The site on this target, the TetR C-terminal Firmicutes type domain-containing protein from Streptococcus criceti, poses a problem of mixed chemistry. Its helices present aromatic and aliphatic side chains interspersed with histidines, amides and glutamates, so a binder must cover greasy surface without stranding polar groups. The starting design, an 83-residue minibinder, addressed it with two helices and their connecting loop.

All structures and outcomes here were computed by structure prediction, and none was measured in an assay.

Target: MEEACRPVAKDLSHITPAENRLFLNNILHAVDHNRFIIHQLLTSQPASFSAAFHQMIVTTNLEGSHEHGLTIDPASIHIFSGAIVSFVNYWLLDTNLSLEKAQEKLFATIGNLRLT

Starting binder and first parent sequence: SEEDEEELTEIVIRRGLLFLKRFAEIVLYFLPDLPDDDDEEGLESLVDFLEAFPEIVADHISKEEREEIRELIRALRRRRRRR

The predicted pose of the binder on its target:
Amino acid sequence: MEEACRPVAKDLSHITPAENRLFLNNILHAVDHNRFIIHQLLTSQPASFSAAFHQMIVTTNLEGSHEHGLTIDPASIHIFSGAIVSFVNYWLLDTNLSLEKAQEKLFATIGNLRLT
Amino acid sequence: SEEDEEELTEIVIRRGLLFLKRFAEIVLYFLPDLPDDDDEEGLESLVDFLEAFPEIVADHISKEEREEIRELIRALRRRRRRR
């Protein structure tokens, strides 16, 4: 993608913690909004669905960043994705936490992870 | 600067859009493996979610991307009707 070949003077070479928290919030909202179907997928197809979910998080971050000239560290995004998938499993299968409480717990653990 | 903030806003919106699109694709891929009588509420919720998001971010997505989301919505609705 190119809106125009313009240099960006601000530090856009990395994704900030605030931007990561927003992305995490979008993921948790999507999971919470679709709780029933995701719970069914985690119980009926846990390995296959978790792998697809993991790959989805990795590819959305890599593709989105390449569109804007950002480079995401591959190890960091894989760790980030694995933590999210593991947390969603815990949240939906082992707890009945509200979205708000789930956000607090996830942000406390990985909200400051650097991806660039 | 104001240009830098607009670039960051677009990056955030694009990450959210790519996530939503792929999330719906994953749901469609795995739906045949779910019991037919257990996913109707989930499918309706996903359709509602997909319908709302493109209208909120209309200025930040292409006509092609919007049509891709509409095709996903149609596929989800076809899945529901076959049950």
């Amino acid at each position: 993608m190119e809106e125009a070949c313009r240099p960006v003077a601000k530090d856009l070479s990395h994704i900030t913690p605030a931007e990561n928290r927003l992305f995490l919030n979008n993921i948790l909202h999507a999971v919470d909004h679709n709780r029933f179907i995701i719970h069914q997928l985690l119980t009926s197809q846990p390995a296959s669905f978790s792998a697809a979910f993991h790959q989805m998080i990795v590819t959305t971050n890599l593709e989105g960043s390449h569109e804007h000239g950002l480079t995401i560290d591959p190890a960091s995004i894989h760790i980030f994705s694995g933590a999210i998938v593991s947390f969603v499993n815990y949240w939906l299968l082992d707890t009945n936490l509200s979205l708000e409480k789930a956000q607090e717990k996830l942000f406390a653990t990985i909200g400051n992870l650097r991806l660039t | 600067s104001e240009e830098d903030e607009e670039e960051l806003t677009e990056i955030v919106i694009r990450r959210g859009l790519l996530f939503l699109k792929r999330f719906a694709e994953i749901v469609l891929y795995f739906l045949p493996d779910l019991p037919d009588d257990d996913d109707e509420e989930g499918l309706e919720s996903l359709v509602d979610f997909l319908e709302a998001f493109p209208e909120i971010v209309a200025d930040h997505i292409s006509k092609e991307e919007r049509e891709e989301i509409r095709e996903l919505i149609r596929a989800l609705r076809r899945r529901r009707r076959r049950r």

## Candidate 1

Glu3Gln/Asp4Leu/Leu8Ala/Glu10Ile left the modelled interaction essentially unchanged, and the parent sequence stayed. Early in binder helix 1, positions 3, 4 and 10 hardly engaged the target before or after. Ala8 gave up most of leucine's packing against target Glu19, apparently a dispensable contact at this stage.

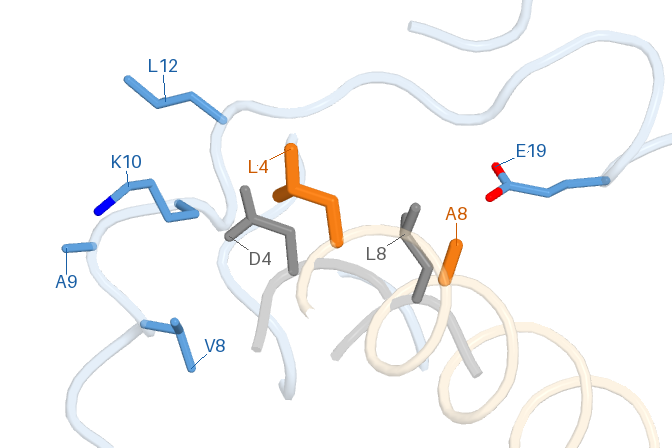
Leu8Ala and Asp4Leu near target Lys10, Leu12 and Glu19, with old side chains gray, new ones orange and target residues blue. Throughout, dashed lines are the polar contacts of just the one model drawn; a bond that most other predictions lack is treated as absent in the text.

## Candidate 2

Phe23Asp/Leu46Ser was computed to be unfavorable and was dropped. Binder Phe23 had packed against target Asn34, Ile38 and Met56, while Leu46, in helix 2, also lay against Asn34. The variant could not be placed reliably. Burying a carboxylate among nonpolar groups is a plausible cause, though the serine may have contributed.

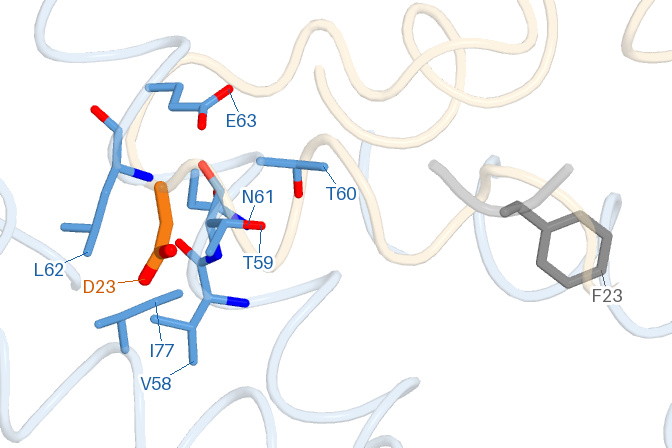
Phe23Asp laid onto the earlier design's pose, with target Thr59, Thr60, Asn61 and Glu63.

## Candidate 3

Glu10Val/Asp39Ser made no appreciable computed difference and was not kept. Binder position 10 lost a marginal contact with target His68, and Ser39 only grazed target Phe36 and Ile37. Both positions seemed peripheral.

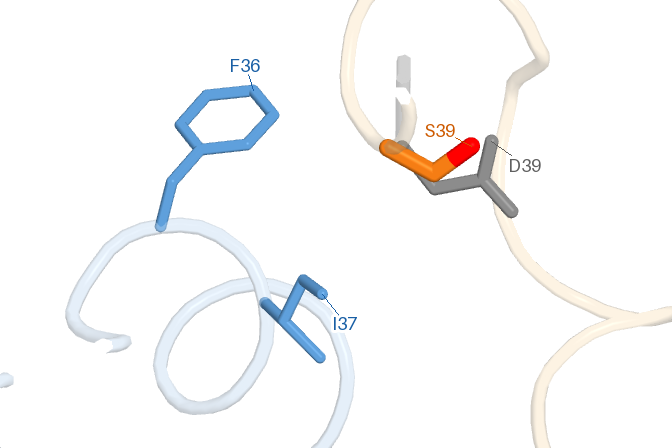
Asp39Ser beside target Phe36 and Ile37.

## Candidate 4

With Arg22Tyr/Asp38Ile the modelled interaction held steady, so the parent sequence remained. Binder Tyr22 still covered target Met56, added Thr59, and replaced the salt bridge to Glu63 with a hydrogen bond, perhaps an even trade. In helix 2, position 38 shifted its packing from target Phe36 to Gln40.

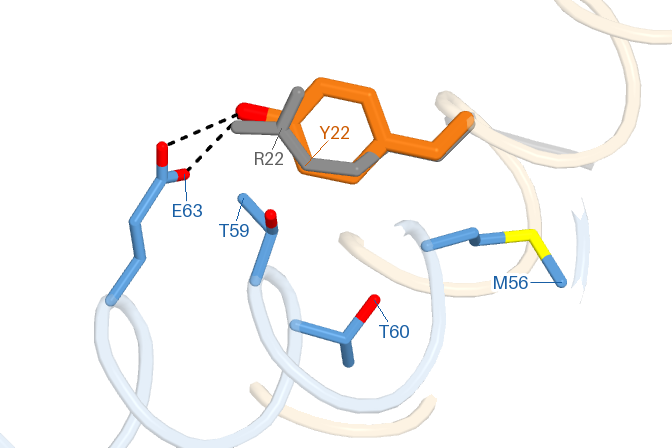
Arg22Tyr with target Met56, Thr59, Thr60 and Glu63.

## Candidate 5

Asp4Asn/Phe30His was computed to be neutral and was set aside. Binder His30 kept most of phenylalanine's packing, lost target Ala52, and hydrogen-bonded to target Ser48 and, through backbone, Gln45. Asn4 reached target Lys10. The end of helix 1 could evidently accommodate a polar side chain.

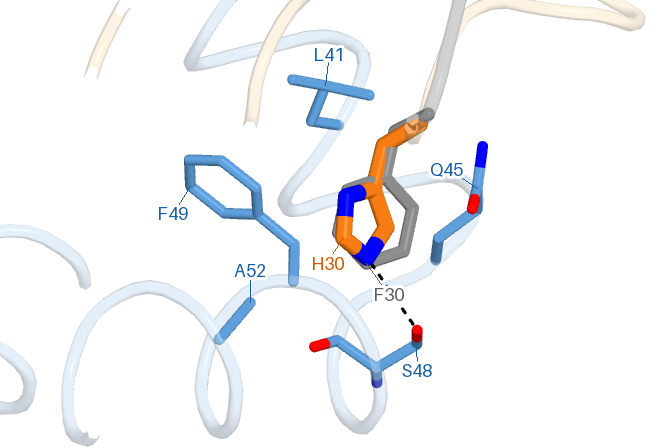
Phe30His with target Leu41, Gln45, Ser48, Phe49 and Ala52.

## Candidate 6

Glu41Arg strengthened the modelled interaction and gave a new parent sequence. The binder's glutamate, in helix 2, had made no persistent contact, whereas arginine packed against target Phe36. Its long chain and flat guanidinium suit an aromatic face, which may explain the gain. Binder Asp38 also acquired a hydrogen bond to target Gln40.

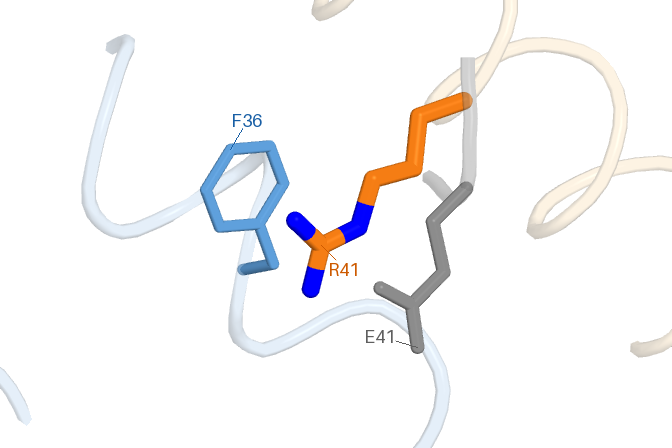
Glu41Arg beside target Phe36.

## Candidate 7

Leu8Pro/Val12Tyr/Phe23Val/Asp38Trp was computed to be strongly unfavorable and was discarded. No dependable pose emerged. Proline may have disrupted binder helix 1, and Val23 would underfill the space against target Ala30, Asn34, Ile38 and Met56. Bulky rings also replaced small residues facing target Leu22 and Phe36, so the blame cannot be assigned.

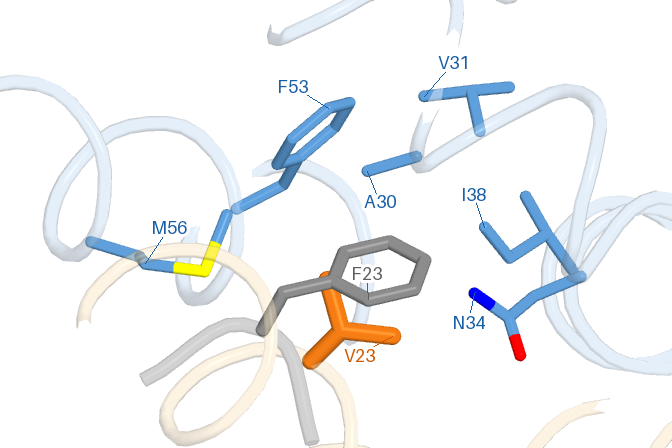
Phe23Val with target Ala30, Asn34, Ile38, Phe53 and Met56.

## Candidate 8

Arg14Lys/Ile26Leu/Ala52Glu was computed to be favorable, and all three mutations were carried forward. Binder Lys14 packed on target His68, giving up arginine's salt bridge to Glu67. Leu26 kept target Phe49 and Ala52 but exchanged Met56 for Phe53, while binder Glu52 made a new hydrogen bond to target His33. Better nonpolar fit or the added polar contact could have been responsible.

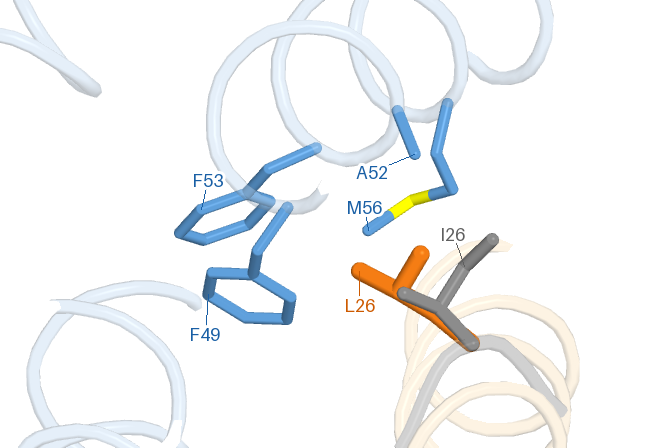
Ile26Leu with target Phe49, Ala52, Phe53 and Met56.

## Candidate 9

The modelled interaction got stronger with Glu2Val/Arg15Phe/Ser45Asp/Phe49Tyr, which became the parent sequence. Binder Arg15 had hydrogen-bonded to target Glu19, Asn20 and Asn61; phenylalanine instead packed among target Phe23, Gly64, His68 and Leu70. That largely nonpolar patch plausibly prefers a ring, although this mutation was never isolated. Binder Val2 made no steady contact, Asp45 lost serine's hydrogen bonds, and Tyr49 stayed against target Ala30 and His33.

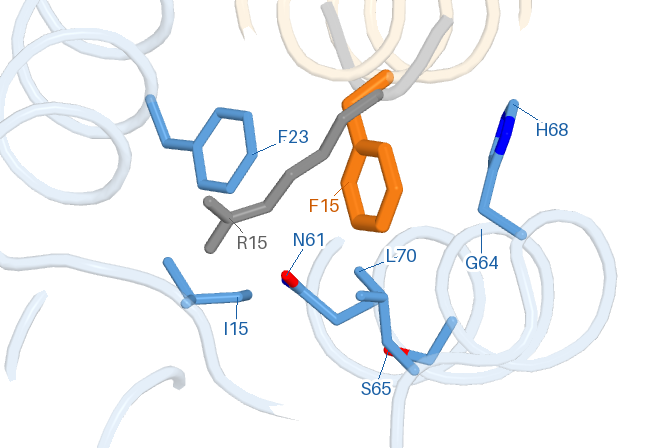
Arg15Phe with target Phe23, Asn61, Gly64, His68 and Leu70.

## Candidate 10

Leu18Ala/Phe19Leu/Leu26Phe weakened the modelled interaction and was not retained. In the middle of binder helix 1, Ala18 largely withdrew from target Thr60 and Glu63. Leu19 lost target Ala30 while gaining Ile57, and Phe26 traded target Phe53 for Met56. Shrinking two neighbors while enlarging a third probably spoiled the fit.

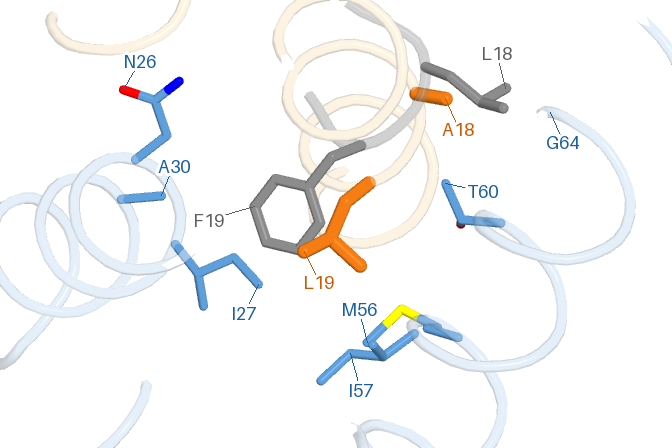
Phe19Leu and Leu18Ala with target Ile27, Ala30, Met56, Ile57 and Thr60.

## Candidate 11

Phe30Thr/Leu34Glu was computed to be favorable and was adopted as the parent sequence. Binder Thr30 retained target Phe49 and made a backbone hydrogen bond to Gln45, but shed Leu41, Ser48 and Ala52. Loop residue 34 released target Ile37 and Leu41. These local losses do not explain the gain. Farther away, however, binder Leu8 and Ile11 reached target Phe23, and Val12 formed a backbone hydrogen bond with target Asn26, suggesting that helix 1 had settled differently.

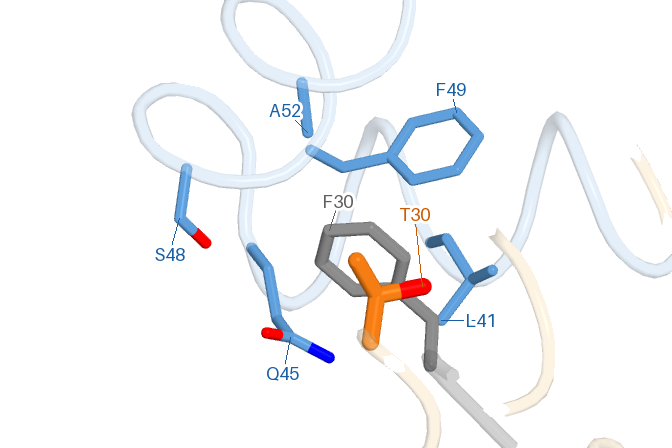
Phe30Thr with target Leu41, Gln45, Ser48, Phe49 and Ala52.

## Candidate 12

Thr30Phe/Asp33Gly made the modelled interaction much weaker, and the parent sequence stood. Binder Phe30 recovered its broad packing, but the new contacts of residues 8, 11 and 12 with target Phe23 and Asn26 vanished. Bulk at this end may therefore hinder seating at the other. Gly33, which like the aspartate made no steady contact, could also have loosened the binder's loop.

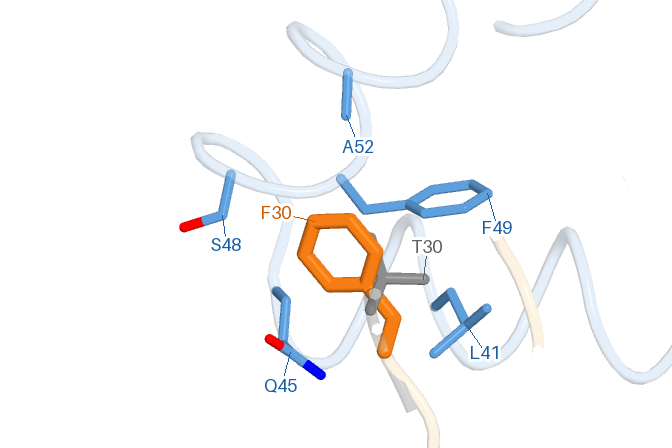
Thr30Phe with target Leu41, Gln45, Ser48, Phe49 and Ala52.

## Candidate 13

Phe19Leu/Leu26Asn/Asp45Glu/Tyr49Glu was computed to be highly unfavorable and was abandoned. Without a trustworthy pose, only the old contacts offer clues. Binder Phe19 had spanned target Ile27, Ala30, Met56, Ile57 and Thr60, and Leu26 had covered target Phe49 and Phe53, poor surroundings for an amide. Helix 2 lost the tyrosine that lay against target His29 and His33, beside Asp45's backbone hydrogen bond. Several losses probably compounded.

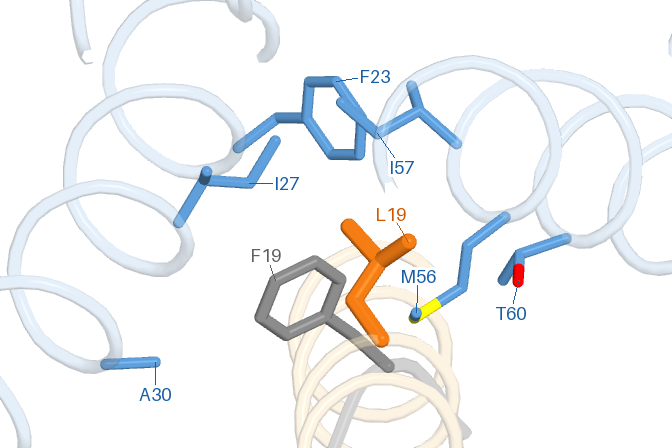
Phe19Leu with target Ile27, Ala30, Met56, Ile57 and Thr60.

## Candidate 14

The modelled interaction weakened sharply with Val12Ser/Asp38Val/Gly42Ser/Val57Met, so none was kept. Binder Ser12 held target Leu22 but lost Phe23 and Asn26, and binder Leu8 and Ile11 also left target Phe23. Val38 lost target Phe36, Ser42 gained Ile37 and a hydrogen bond to Gln40, and binder Met57 stayed clear of the interface. The broken nonpolar cluster seems the likeliest cause.

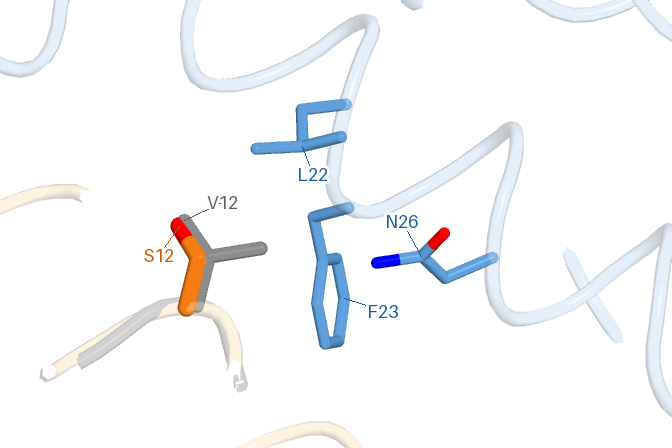
Val12Ser with target Leu22, Phe23 and Asn26.

## Candidate 15

Glu7Leu/Glu10Pro/Ile11Leu was computed to be markedly unfavorable and was rejected. Binder Leu7 found target Ala18, and Leu11 kept His68 and Leu70, but residues 8, 11 and 12 all lost target Phe23. Pro10 made no steady contact, yet lacking an amide hydrogen it may have distorted helix 1.

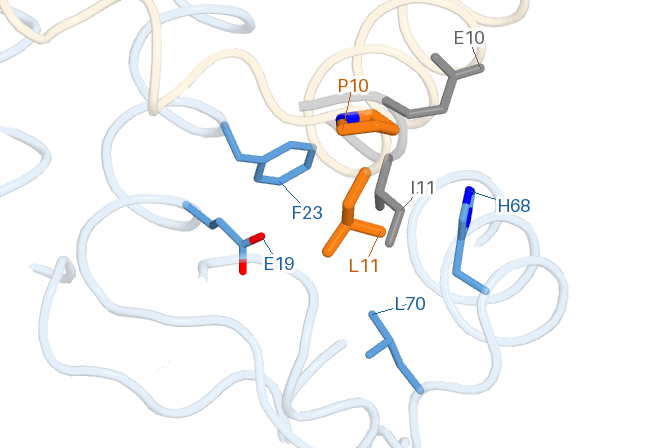
Ile11Leu and Glu10Pro with target Glu19, Phe23, His68 and Leu70.

## Candidate 16

Under Val12Tyr/Arg22His the modelled interaction got far weaker, leaving the parent sequence in place. Binder Tyr12 kept valine's contacts and added target Glu19, while His22 replaced the Glu63 salt bridge with a hydrogen bond. Elsewhere, binder Leu8 lost target Phe23, and binder Phe23 lost target Phe53. Since tyrosine had earlier been tolerated at 22, crowding at 12 is a reasonable suspect, though histidine cannot be cleared.

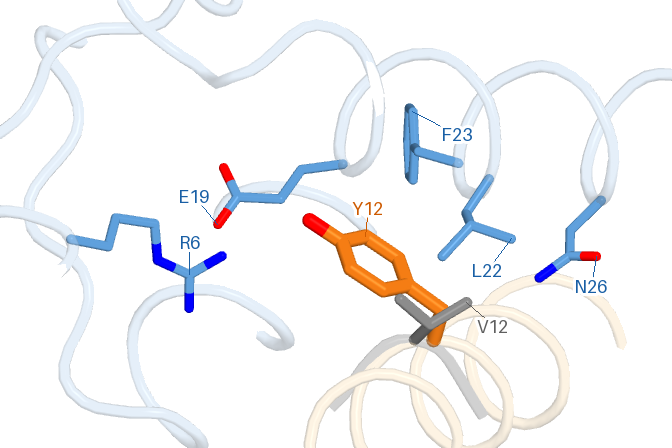
Val12Tyr with target Glu19, Leu22, Phe23 and Asn26.

## What the target wants

Candidate 11 was the best overall, carrying the mutations of candidates 6, 8 and 9 along with its own. Its interface was confidently predicted, and its modelled interaction was far stronger than the starting design's.

Final binder: SVEDEEELTEIVIKFGLLFLKRFAELVLYTLPDEPDDDDERGLEDLVDYLEEFPEIVADHISKEEREEIRELIRALRRRRRRR

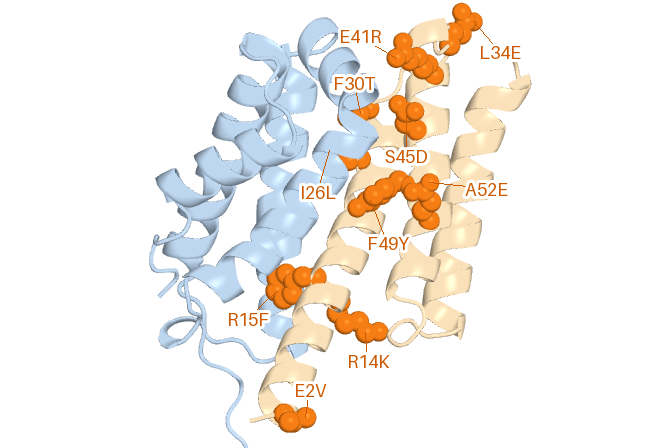
The final complex, with the target pale blue, the binder pale orange and side chains that differ from the start as orange spheres.

The predictions favored a continuous nonpolar face on binder helix 1. Aliphatic Leu8, Ile11 and Val12 joined aromatic Phe15 around target Phe23. Binder Leu18, Phe19, Phe23 and Leu26 covered the stretch containing target Ile27, Ile38, Phe53, Met56 and Thr60, with Arg22 pairing with target Glu63 alongside. Small, polar Thr30 ended the helix, favored together with Glu34 in the loop. On helix 2, the predictions favored Arg41 against target Phe36, the only gain traced to a single mutation, and retained an aromatic residue at 49 against target His29 and His33.

They disfavored candidates with proline in helix 1, serine or tyrosine at binder position 12, smaller side chains at 18, 19 or 23, or polar ones at 23 or 26, although each came with other mutations. Extra contact at position 30 was no advantage when the packing around target Phe23 was lost.